The target is molybdopterin converting factor subunit 1 from Oceanospirillales, possibly a single domain of it.

Target sequence: MKVIFFAALKEQLATAELELTTEQASSIDSVAQLKHYLIGQNPAWQPHLDKPNILCAVNQTIVNNPEHSLKYGDEVAFFPPVTGG

Starting antibody Fv, with heavy and light chains each numbered sequentially: VH: DVQLQESGPSLVKPSQTLSLTCSVTGDSITSGSNSWIRKFPGNRLEYMGFVKEEELKFYNPSLKSRISITRDTSKNQYYLDLNSVTTEDTATYYCANGADKYWGQGTLVTVSA VL: DIVLTQSPATLSVTPGNSVSLSCRASQSVGANLHWYQQKSHESPRLLIKYNSFLESGIPSRFSGSGSGTDFTLSINSVETEDFGMYFCQQSNELPLTFGGGTKLEIK

In silico complex, binder last:
Amino acid sequence: MKVIFFAALKEQLATAELELTTEQASSIDSVAQLKHYLIGQNPAWQPHLDKPNILCAVNQTIVNNPEHSLKYGDEVAFFPPVTGG
Amino acid sequence: DVQLQESGPSLVKPSQTLSLTCSVTGDSITSGSNSWIRKFPGNRLEYMGFVKEEELKFYNPSLKSRISITRDTSKNQYYLDLNSVTTEDTATYYCANGADKYWGQGTLVTVSA
Amino acid sequence: DIVLTQSPATLSVTPGNSVSLSCRASQSVGANLHWYQQKSHESPRLLIKYNSFLESGIPSRFSGSGSGTDFTLSINSVETEDFGMYFCQQSNELPLTFGGGTKLEIK
């Protein structure tokens, strides 16, 4: 599972991307569970990643439901909202 | 809401195959992991295994090659087969989904002659 | 396999008092430690995942702390509905394993 951080979030986390092994992702079935896993590994990420305005895309499709399902091969992106659309 | 229900025999003879069904409503079984967990007398829990995605499977090595977890996406059901059972396989069997967020009620299976 | 050792095996408490339940791992599991409650004649119920994240619908009197090998489930002001078994479970490596459980009972 590949996780990507864009824009200001990438800089705030000092991380552009992560790749989770199947073993690391074995207990991650949803976007919410992925976010909790990531914050669990890096508690300093919580104030940046756990904001209500952080957007999520799964395989290049924006998802709104934190219970949205994830598969091992998915690409999941987190990013702040874009202003001036 | 996601709901799970185990079904199958409550009594199985030694050397037979224990076969259980988990019926899932409220979500597709293809959207998450499909697992079996059992609780022995004395409150010991054992994670038996799971299936996620098409054929990605994990089985607890303690069960060796006796275990098989399969699924039928058209029925939204998944199954446990445990071969060559002994009285030590007597336990309450649970199915779980969503990385063990949702659990069935459990079914007691007794292995006895 | 990662062995999770829960202590005490049984904990007697008067409702209204606070308790702490221990889970110790045989090797580091990072934050990949989860807590379940199982009441008599019920299925296990997920309380906390990844050490500190309270599941939806779980009362705020439950909290998790620790990291690595030493973890604690805290229950502030135990209510009568909290009596039952508590299990920890790790997801750091396969096979996934549970602790032996702590029975919380009325004193």
């Amino acid at each position: 599972m590949k996780v990507i951080f864009f824009a200001a979030l990438k800089e705030q986390l000092a991380t552009a991307e992560l790749e989770l092994t199947t073993e690391q992702a074995s207990s991650i079935d949803s976007v919410a569970q992925l976010k909790h896993y990531l914050i669990g590994q890096n508690p300093a990420w919580q104030p940046h990643l756990d904001k209500p305005n952080i957007l999520c895309a799964v395989n290049q499709t924006i998802v709104n439901n934190p219970e949205h399902s994830l598969k091992y091969g998915d690409e999941v992106a987190f990013f702040p909202p874009v202003t001036g659309g | 809401d996601v709901q799970l229900q185990e079904s199958g025999p409550s009594l199985v003879k030694p050397s037979q195959t224990l076969s259980l069904t988990c019926s899932v409503t409220g979500d597709s079984i293809t959207s998450g992991s499909n697992s079996w967990i059992r609780k022995f007398p004395g409150n010991r829990l054992e994670y038996m295994g799971f299936v996620k995605e098409e054929e990605l499977k994990f089985y607890n090595p303690s069960l060796k090659s006796r275990i098989s977890i399969t699924r039928d996406t058209s029925k939204n059901q998944y199954y446990l087969d445990l071969n060559s059972v002994t009285t030590e396989d007597t336990a309450t069997y649970y199915c779980a989904n969503g990385a063990d967020k949702y659990w069935g009620q459990g079914t007691l299976v007794t292995v006895s002659a | 396999d990662i062995v999770l050792t829960q202590s005490p095996a049984t904990l007697s408490v008067t409702p209204g008092n606070s308790v702490s339940l221990s889970c110790r791992a045989s090797q580091s599991v990072g934050a990949n430690l989860h807590w379940y409650q199982q009441k008599s004649h019920e299925s296990p119920r997920l309380l906390i995942k990844y050490n500190s994240f309270l599941e939806s619908g779980i009362p705020s009197r439950f909290s998790g702390s620790g990291s690595g090998t030493d973890f604690t489930l805290s229950i502030n002001s135990v209510e009568t509905e909290d009596f039952g078994m508590y299990f920890c479970q790790q997801s750091n490596e396969l096979p996934l394993t549970f602790g032996g459980g702590t029975k919380l009972e009325i004193k």

All structures here are computed, and so is every verdict on whether a substitution strengthens, weakens or maintains binding; nothing is measured.

What happens with heavy S33->D and heavy G98->N? In CDR-H1, S33 hydrogen-bonds to target D29 through both side chain and backbone, while the backbone of G98 in CDR-H3 bonds to target Q33. The design comes out far behind the start in the prediction. It has no reliable docked arrangement. An aspartate could repel target D29, and asparagine may crowd the glycine's space, but the two effects cannot be separated.

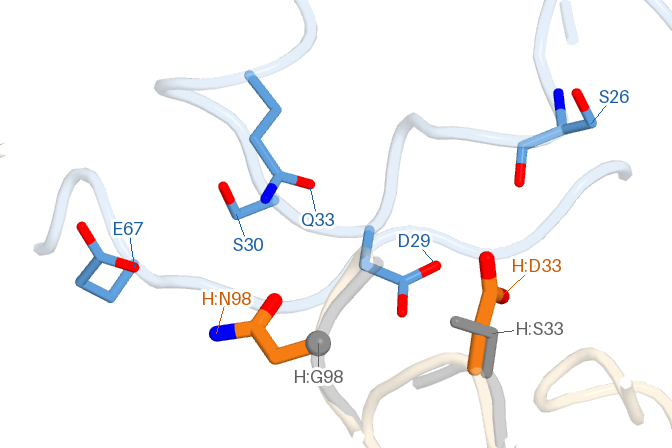
Heavy S33->D and G98->N are laid onto the earlier pose, with old side chains gray, new ones orange, and target residues including D29 and Q33 blue. Only one of the repeated predictions is pictured each time, with dashes for its possible hydrogen bonds; only those that persist from model to model count as bonds in the text.

How does heavy F58->D fare? This CDR-H2 phenylalanine has no lasting contact with the target. The modelled interface improves, making this design the running best. The aspartate makes no lasting contact either, but heavy K52 now rests against target K71, and light K49 gains a hydrogen bond to the backbone of target S27. Any benefit seems indirect, and the contacts do not show how it arises.

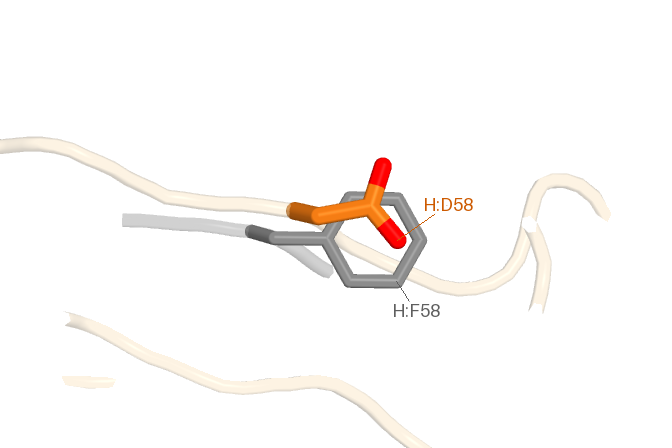
Heavy F58->D is shown, with no target residue near enough to be drawn.

What follows from heavy K52->P with heavy L56->F, both in CDR-H2? K52 forms a salt bridge with target D29, bonds to the backbone of target I28 and touches target K71; L56 lies against target T22 and Y72. The prediction puts this pair far behind the running best, with no trustworthy placement. Proline can supply neither the lysine's charge nor its hydrogen bond, a plausible cause, although the phenylalanine's share is unknown here.

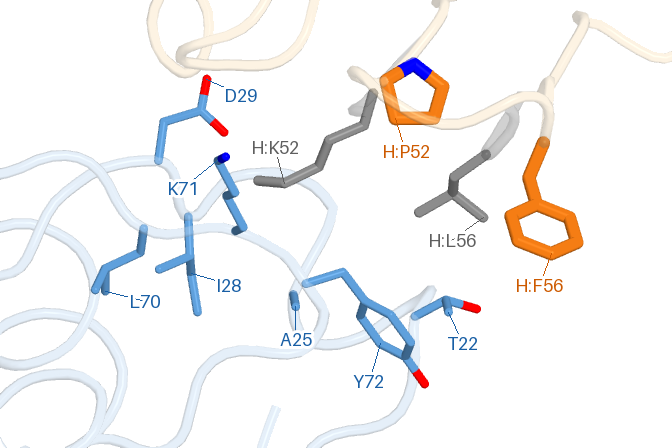
Heavy K52->P and L56->F are laid onto the earlier pose near target T22, I28, D29, K71 and Y72.

What about heavy E53->M and light K49->L? E53, in CDR-H2, touches target K71 and bonds to the backbone of target Y72. The framework residue K49 bonds to the backbone of target S27 and lies against S27 and Q33. The modelled interface deteriorates sharply, and the antibody's position becomes uncertain. Both substitutions replace a hydrogen-bonding side chain with a nonpolar one, which may leave target backbone groups without partners.

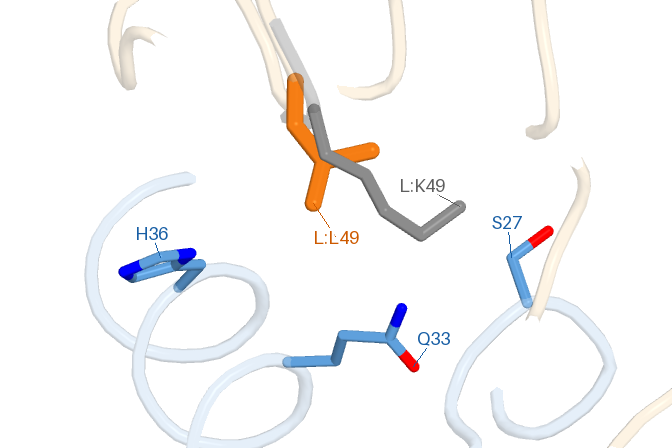
Light K49->L is shown near target S27, Q33 and H36.

What does heavy G98->A do alone? The glycine's contact is its backbone hydrogen bond to target Q33. This design comes out far behind in the prediction. Alanine keeps that bond and heavy E53 gains contact with target Y72, but light K49 loses its hold on target S27. Since asparagine here also belonged to a much poorer design, the loop may need glycine's tight fit or backbone freedom.

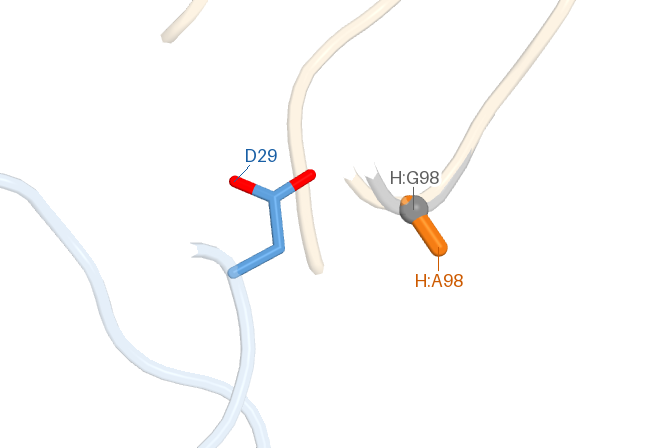
Heavy G98->A is shown near target D29.

Where do heavy K52->N and light N92->Q lead? K52 engages target I28, D29 and K71, whereas N92 in CDR-L3 only grazes target E23. They finish far behind the running best in the prediction, without a dependable bound structure. Asparagine can donate hydrogen bonds but is short and neutral, so the missing salt bridge is a likelier cause than the peripheral light-chain change.

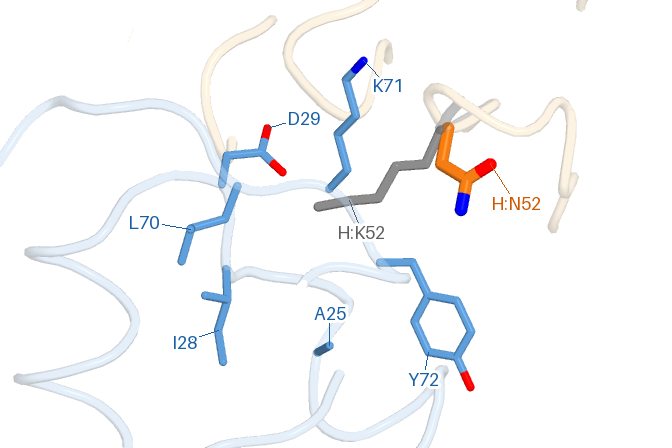
Heavy K52->N is laid onto the earlier pose near target I28, D29 and K71.

How do heavy K52->R and light F53->Q compare with the running best? The lysine pairs with target D29, and F53 in CDR-L2 covers H36 and I39 on a target helix. The modelled interface deteriorates severely, leaving no credible docking. Arginine keeps the charge, but its broad tip may not fit where lysine does. Glutamine also gives up an aromatic surface, so either substitution could be responsible.

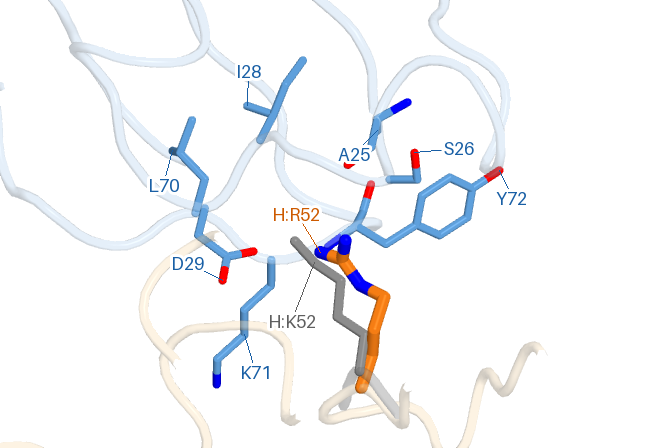
Heavy K52->R is laid onto the earlier pose near target I28, D29, L70 and K71.

What comes of heavy S33->T with light E93->K? The serine hydrogen-bonds to target D29, and E93 in CDR-L3 just brushes target E23. The pair comes out ahead in the prediction, and both substitutions join the running best. Threonine preserves the bonds to D29, and the lysine now rests against E23. Removing an acid beside an acid may help, as may threonine's more constrained hydroxyl, but neither is tested alone.

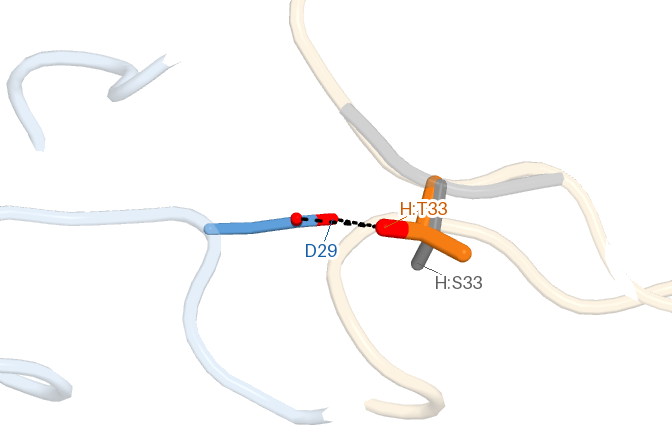
Heavy S33->T is shown beside target D29.

What is the effect of light A31->K and light Y50->I? A31 in CDR-L1 sits against target G40. Y50 in CDR-L2 bonds to the backbone of target S27 and lies along the helical target residues H36 and Y37. The modelled interface deteriorates greatly. Lysine still meets G40, but isoleucine retains only Y37. Light K49 also loses its bond to target S27 and its contact with Q33, and light L94 its bond to target E23. Losing tyrosine's ring and hydroxyl probably contributes, though the lysine may too.

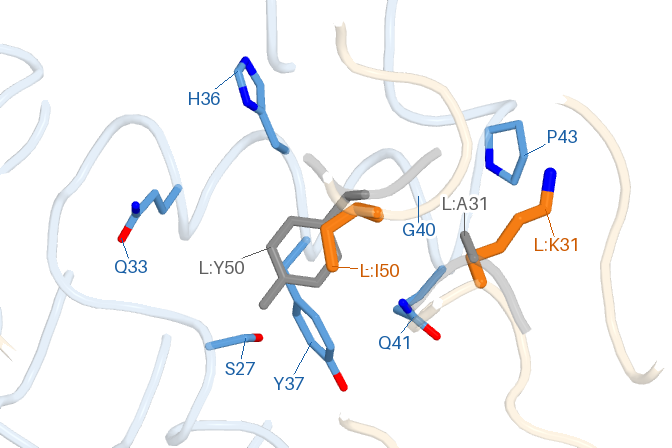
Light Y50->I and A31->K are shown near target S27, H36, Y37 and G40.

What if CDR-L3 takes light S91->N and light L94->P? S91 skims target E23, S26 and S27, while L94 lies against E23 and bonds to it through its own backbone. In the prediction, the design lands far behind. Asparagine bonds to target S27 and the backbone of E23, and light Y50 gains a bond to S27. However, proline touches E23 without bonding, and light K49 leaves target Q33. Proline's lack of a backbone NH may matter; new hydrogen bonds alone do not ensure a better design.

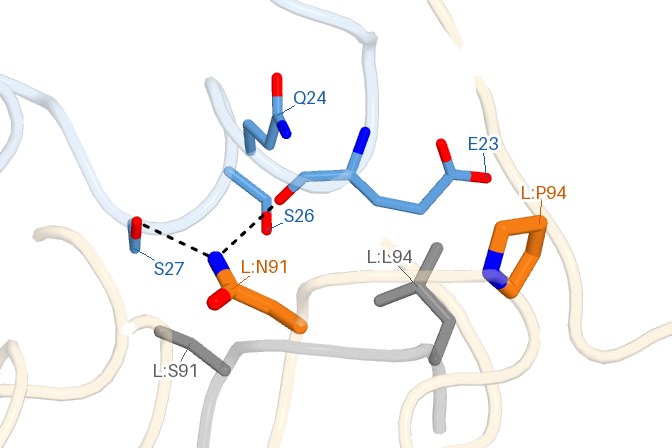
Light S91->N and L94->P are shown near target E23, S26 and S27.

How does heavy T33->L turn out? The threonine holds target D29 through side chain and backbone. The modelled interface deteriorates drastically, and no convincing complex emerges. Leucine is bulkier and offers the carboxylate no hydroxyl. Together with the serine, threonine and aspartate designs, this suggests that the position needs a small, neutral hydrogen-bond donor.

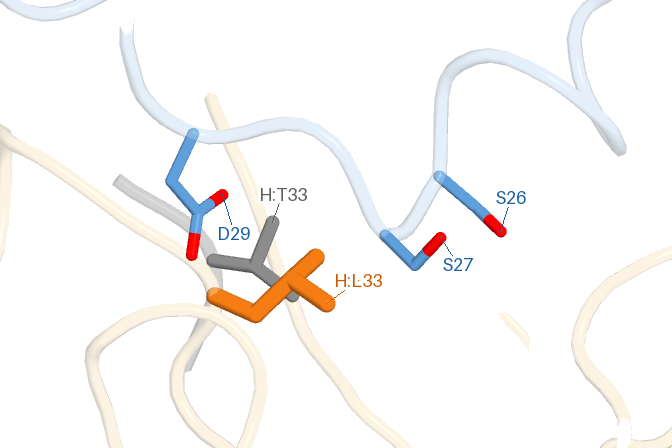
Heavy T33->L is shown near target S26, S27 and D29.

What do heavy E53->D and light H34->Q bring? E53 lies against target K71 and Y72 and bonds to the latter's backbone; H34 in CDR-L1 has only a glancing contact with target S27. The design comes out behind in the prediction, though not drastically. Aspartate keeps the hydrogen bond but no longer lies against either residue, glutamine has no persistent contact, and light Y50 picks up target Q33. Glutamate's extra length may be useful, although the histidine's loss could also count.

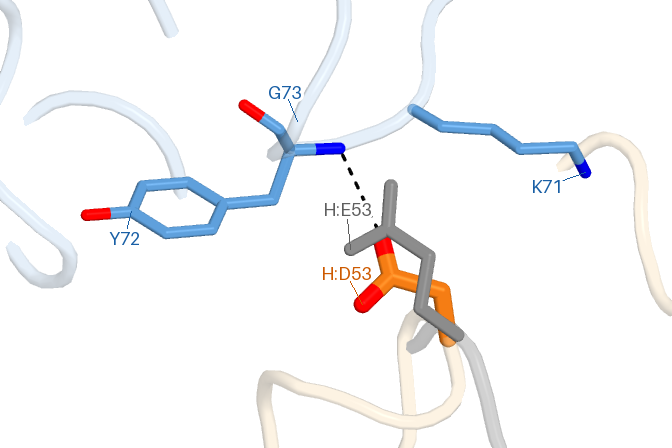
Heavy E53->D is shown near target K71, Y72 and G73.

What happens under heavy K52->V and light F53->H? In the running best, K52 bridges to target D29, bonds to the backbones of target I28 and L70, and touches K71 and Y72. F53 covers target H36 and I39. The prediction places the design far behind and cannot settle on a binding arrangement. Valine can make none of the lysine's polar interactions, and histidine is smaller and more polar than phenylalanine; both may cost something.

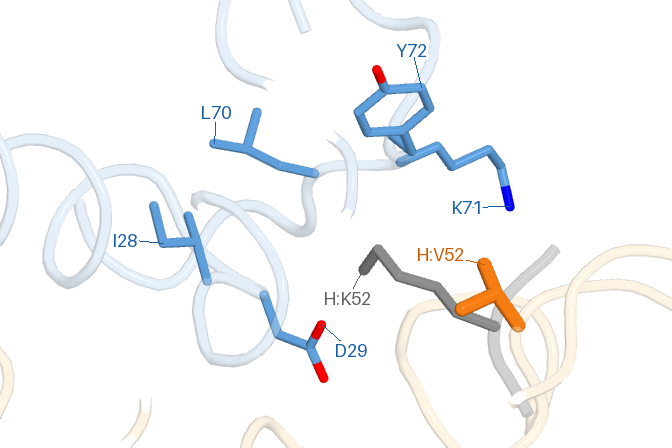
Heavy K52->V is laid onto the earlier pose near target I28, D29, L70, K71 and Y72.

And heavy L56->F with light G30->E? The leucine lies against target T22 and Y72, while G30 in CDR-L1 has no regular partner. The modelled interface improves, and the running best takes on both substitutions. Phenylalanine keeps the leucine's partners and glutamate lightly touches target Q41, although heavy S31 loses a backbone bond to target S69 and heavy K52 loses contact with target K71. An aromatic ring may suit Y72, but the credit cannot be assigned. The result does suggest that proline was the problem in the earlier design containing heavy F56.

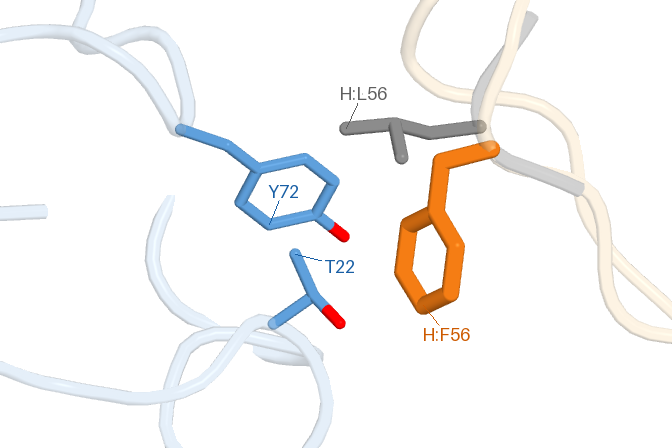
Heavy L56->F is shown beside target T22 and Y72.

What does light Y50->M do by itself? The tyrosine bonds to the backbone of target S27 and nestles against target I28, H36 and Y37. The design falls far behind in the prediction. Methionine keeps H36 and Y37 but loses S27 and I28, and light K49 loses its S27 bond too. Light E30 replaces light N32 in bonding to target Q41, and heavy K52 shifts its contact from target Y72 to K71. As with isoleucine, nonpolar bulk seems an inadequate replacement for a ring bearing a hydroxyl.

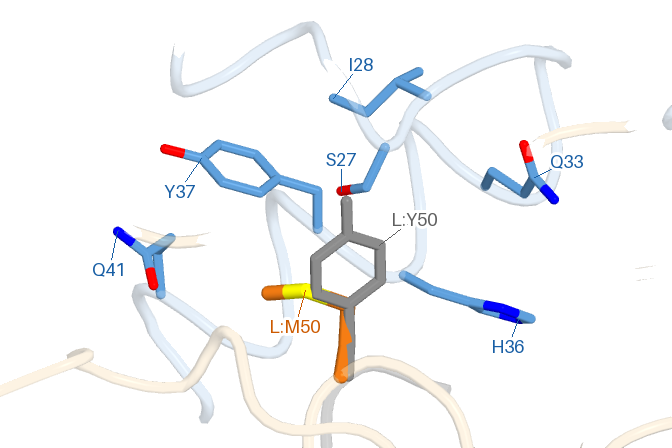
Light Y50->M is shown near target S27, I28, H36 and Y37.

How do heavy E53->K and heavy A99->G fare? E53 touches target K71 and bonds to the backbone of target Y72. A99 in CDR-H3 fits against target S27 and D29, bonding to D29 through its backbone. The modelled interface deteriorates markedly. Lysine still touches K71 but loses the hydrogen bond, and glycine keeps only its backbone bond. Heavy K52 also loses target L70, heavy F56 loses target Y72, and light Y50 loses its bond to target S27. A positive charge beside K71 and the missing methyl group could each loosen the fit.

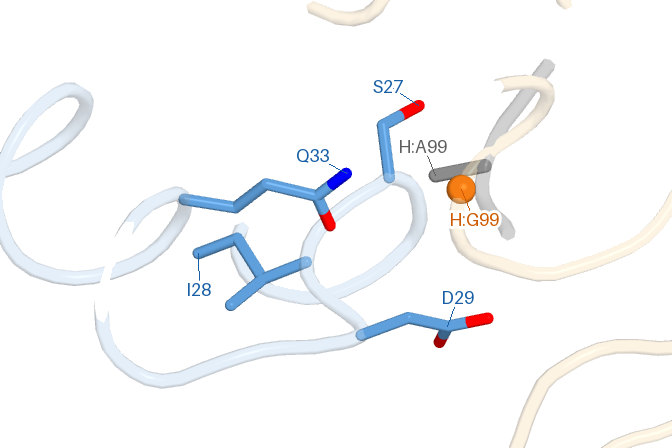
Heavy A99->G is shown near target S27, I28, D29 and Q33.

What about light F53->T alone? The phenylalanine spans target H36 and I39. This design comes out far behind in the prediction, with no well-defined docking. Threonine is probably too small and polar to cover that stretch of helix. The glutamine and histidine designs fit the same need for a large nonpolar surface, though each carried another substitution.

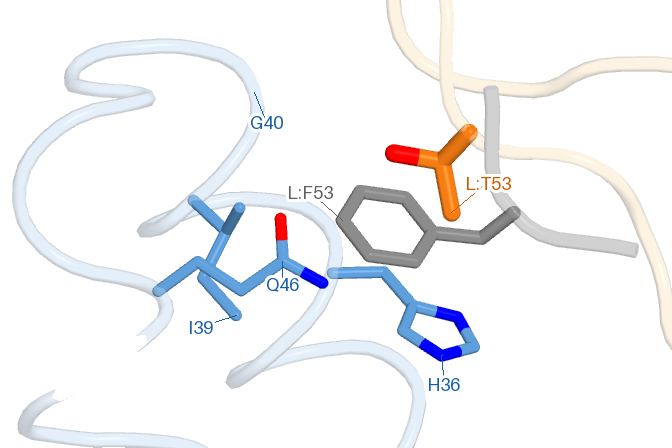
Light F53->T is shown near target H36, I39, G40 and Q46.

What results from heavy A99->L with light Y50->I? The alanine sits against target S27 and D29, and the tyrosine contacts target S27, I28, H36 and Y37. The modelled interface deteriorates heavily, and the antibody cannot be placed with confidence. An earlier design with light I50 still docked, so leucine may add crowding near D29, but its effect is not isolated.

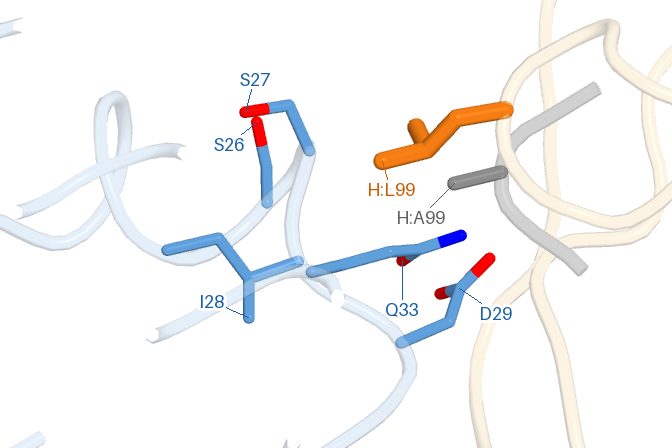
Heavy A99->L is shown near target S27, I28, D29 and Q33.

The best design overall carries heavy S33->T, L56->F and F58->D with light G30->E and E93->K. It comes out far ahead of the start in the prediction, and its interface is modelled with confidence.

Final sequence: VH: DVQLQESGPSLVKPSQTLSLTCSVTGDSITSGTNSWIRKFPGNRLEYMGFVKEEEFKDYNPSLKSRISITRDTSKNQYYLDLNSVTTEDTATYYCANGADKYWGQGTLVTVSA VL: DIVLTQSPATLSVTPGNSVSLSCRASQSVEANLHWYQQKSHESPRLLIKYNSFLESGIPSRFSGSGSGTDFTLSINSVETEDFGMYFCQQSNKLPLTFGGGTKLEIK

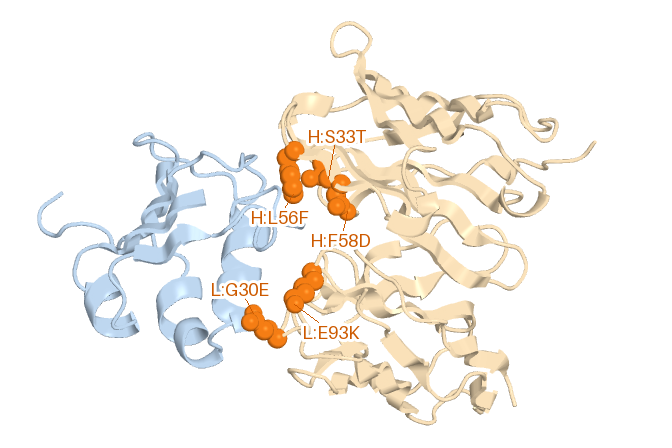
The final complex is shown with the target pale blue, the binder pale orange and the side chains that differ from the start as orange spheres.

What does this target want from a binder? The predictions favor surrounding target D29 with a small hydroxyl side chain at heavy 33, lysine at heavy 52 and alanine at heavy 99, with glycine kept at heavy 98. Along the target helix at H36, Y37 and I39, they favor tyrosine at light 50 and phenylalanine at light 53, with light K49 joining Y50 in bonding to the backbone of target S27. Near target K71 and Y72 they favor glutamate at heavy 53 and a large nonpolar residue at heavy 56, and near target E23 a backbone donor at light 94. The salt bridge from heavy K101 to target E67 persists but is untested.

The predictions argue against acid or extra bulk beside target D29, smaller or more polar replacements for the light-chain aromatics, and removing groups that bond to the target's backbone. Several of these preferences, including that for heavy K52, rest on paired substitutions. The modelled gains come from designs that preserve the core's chemistry while adjusting its edges.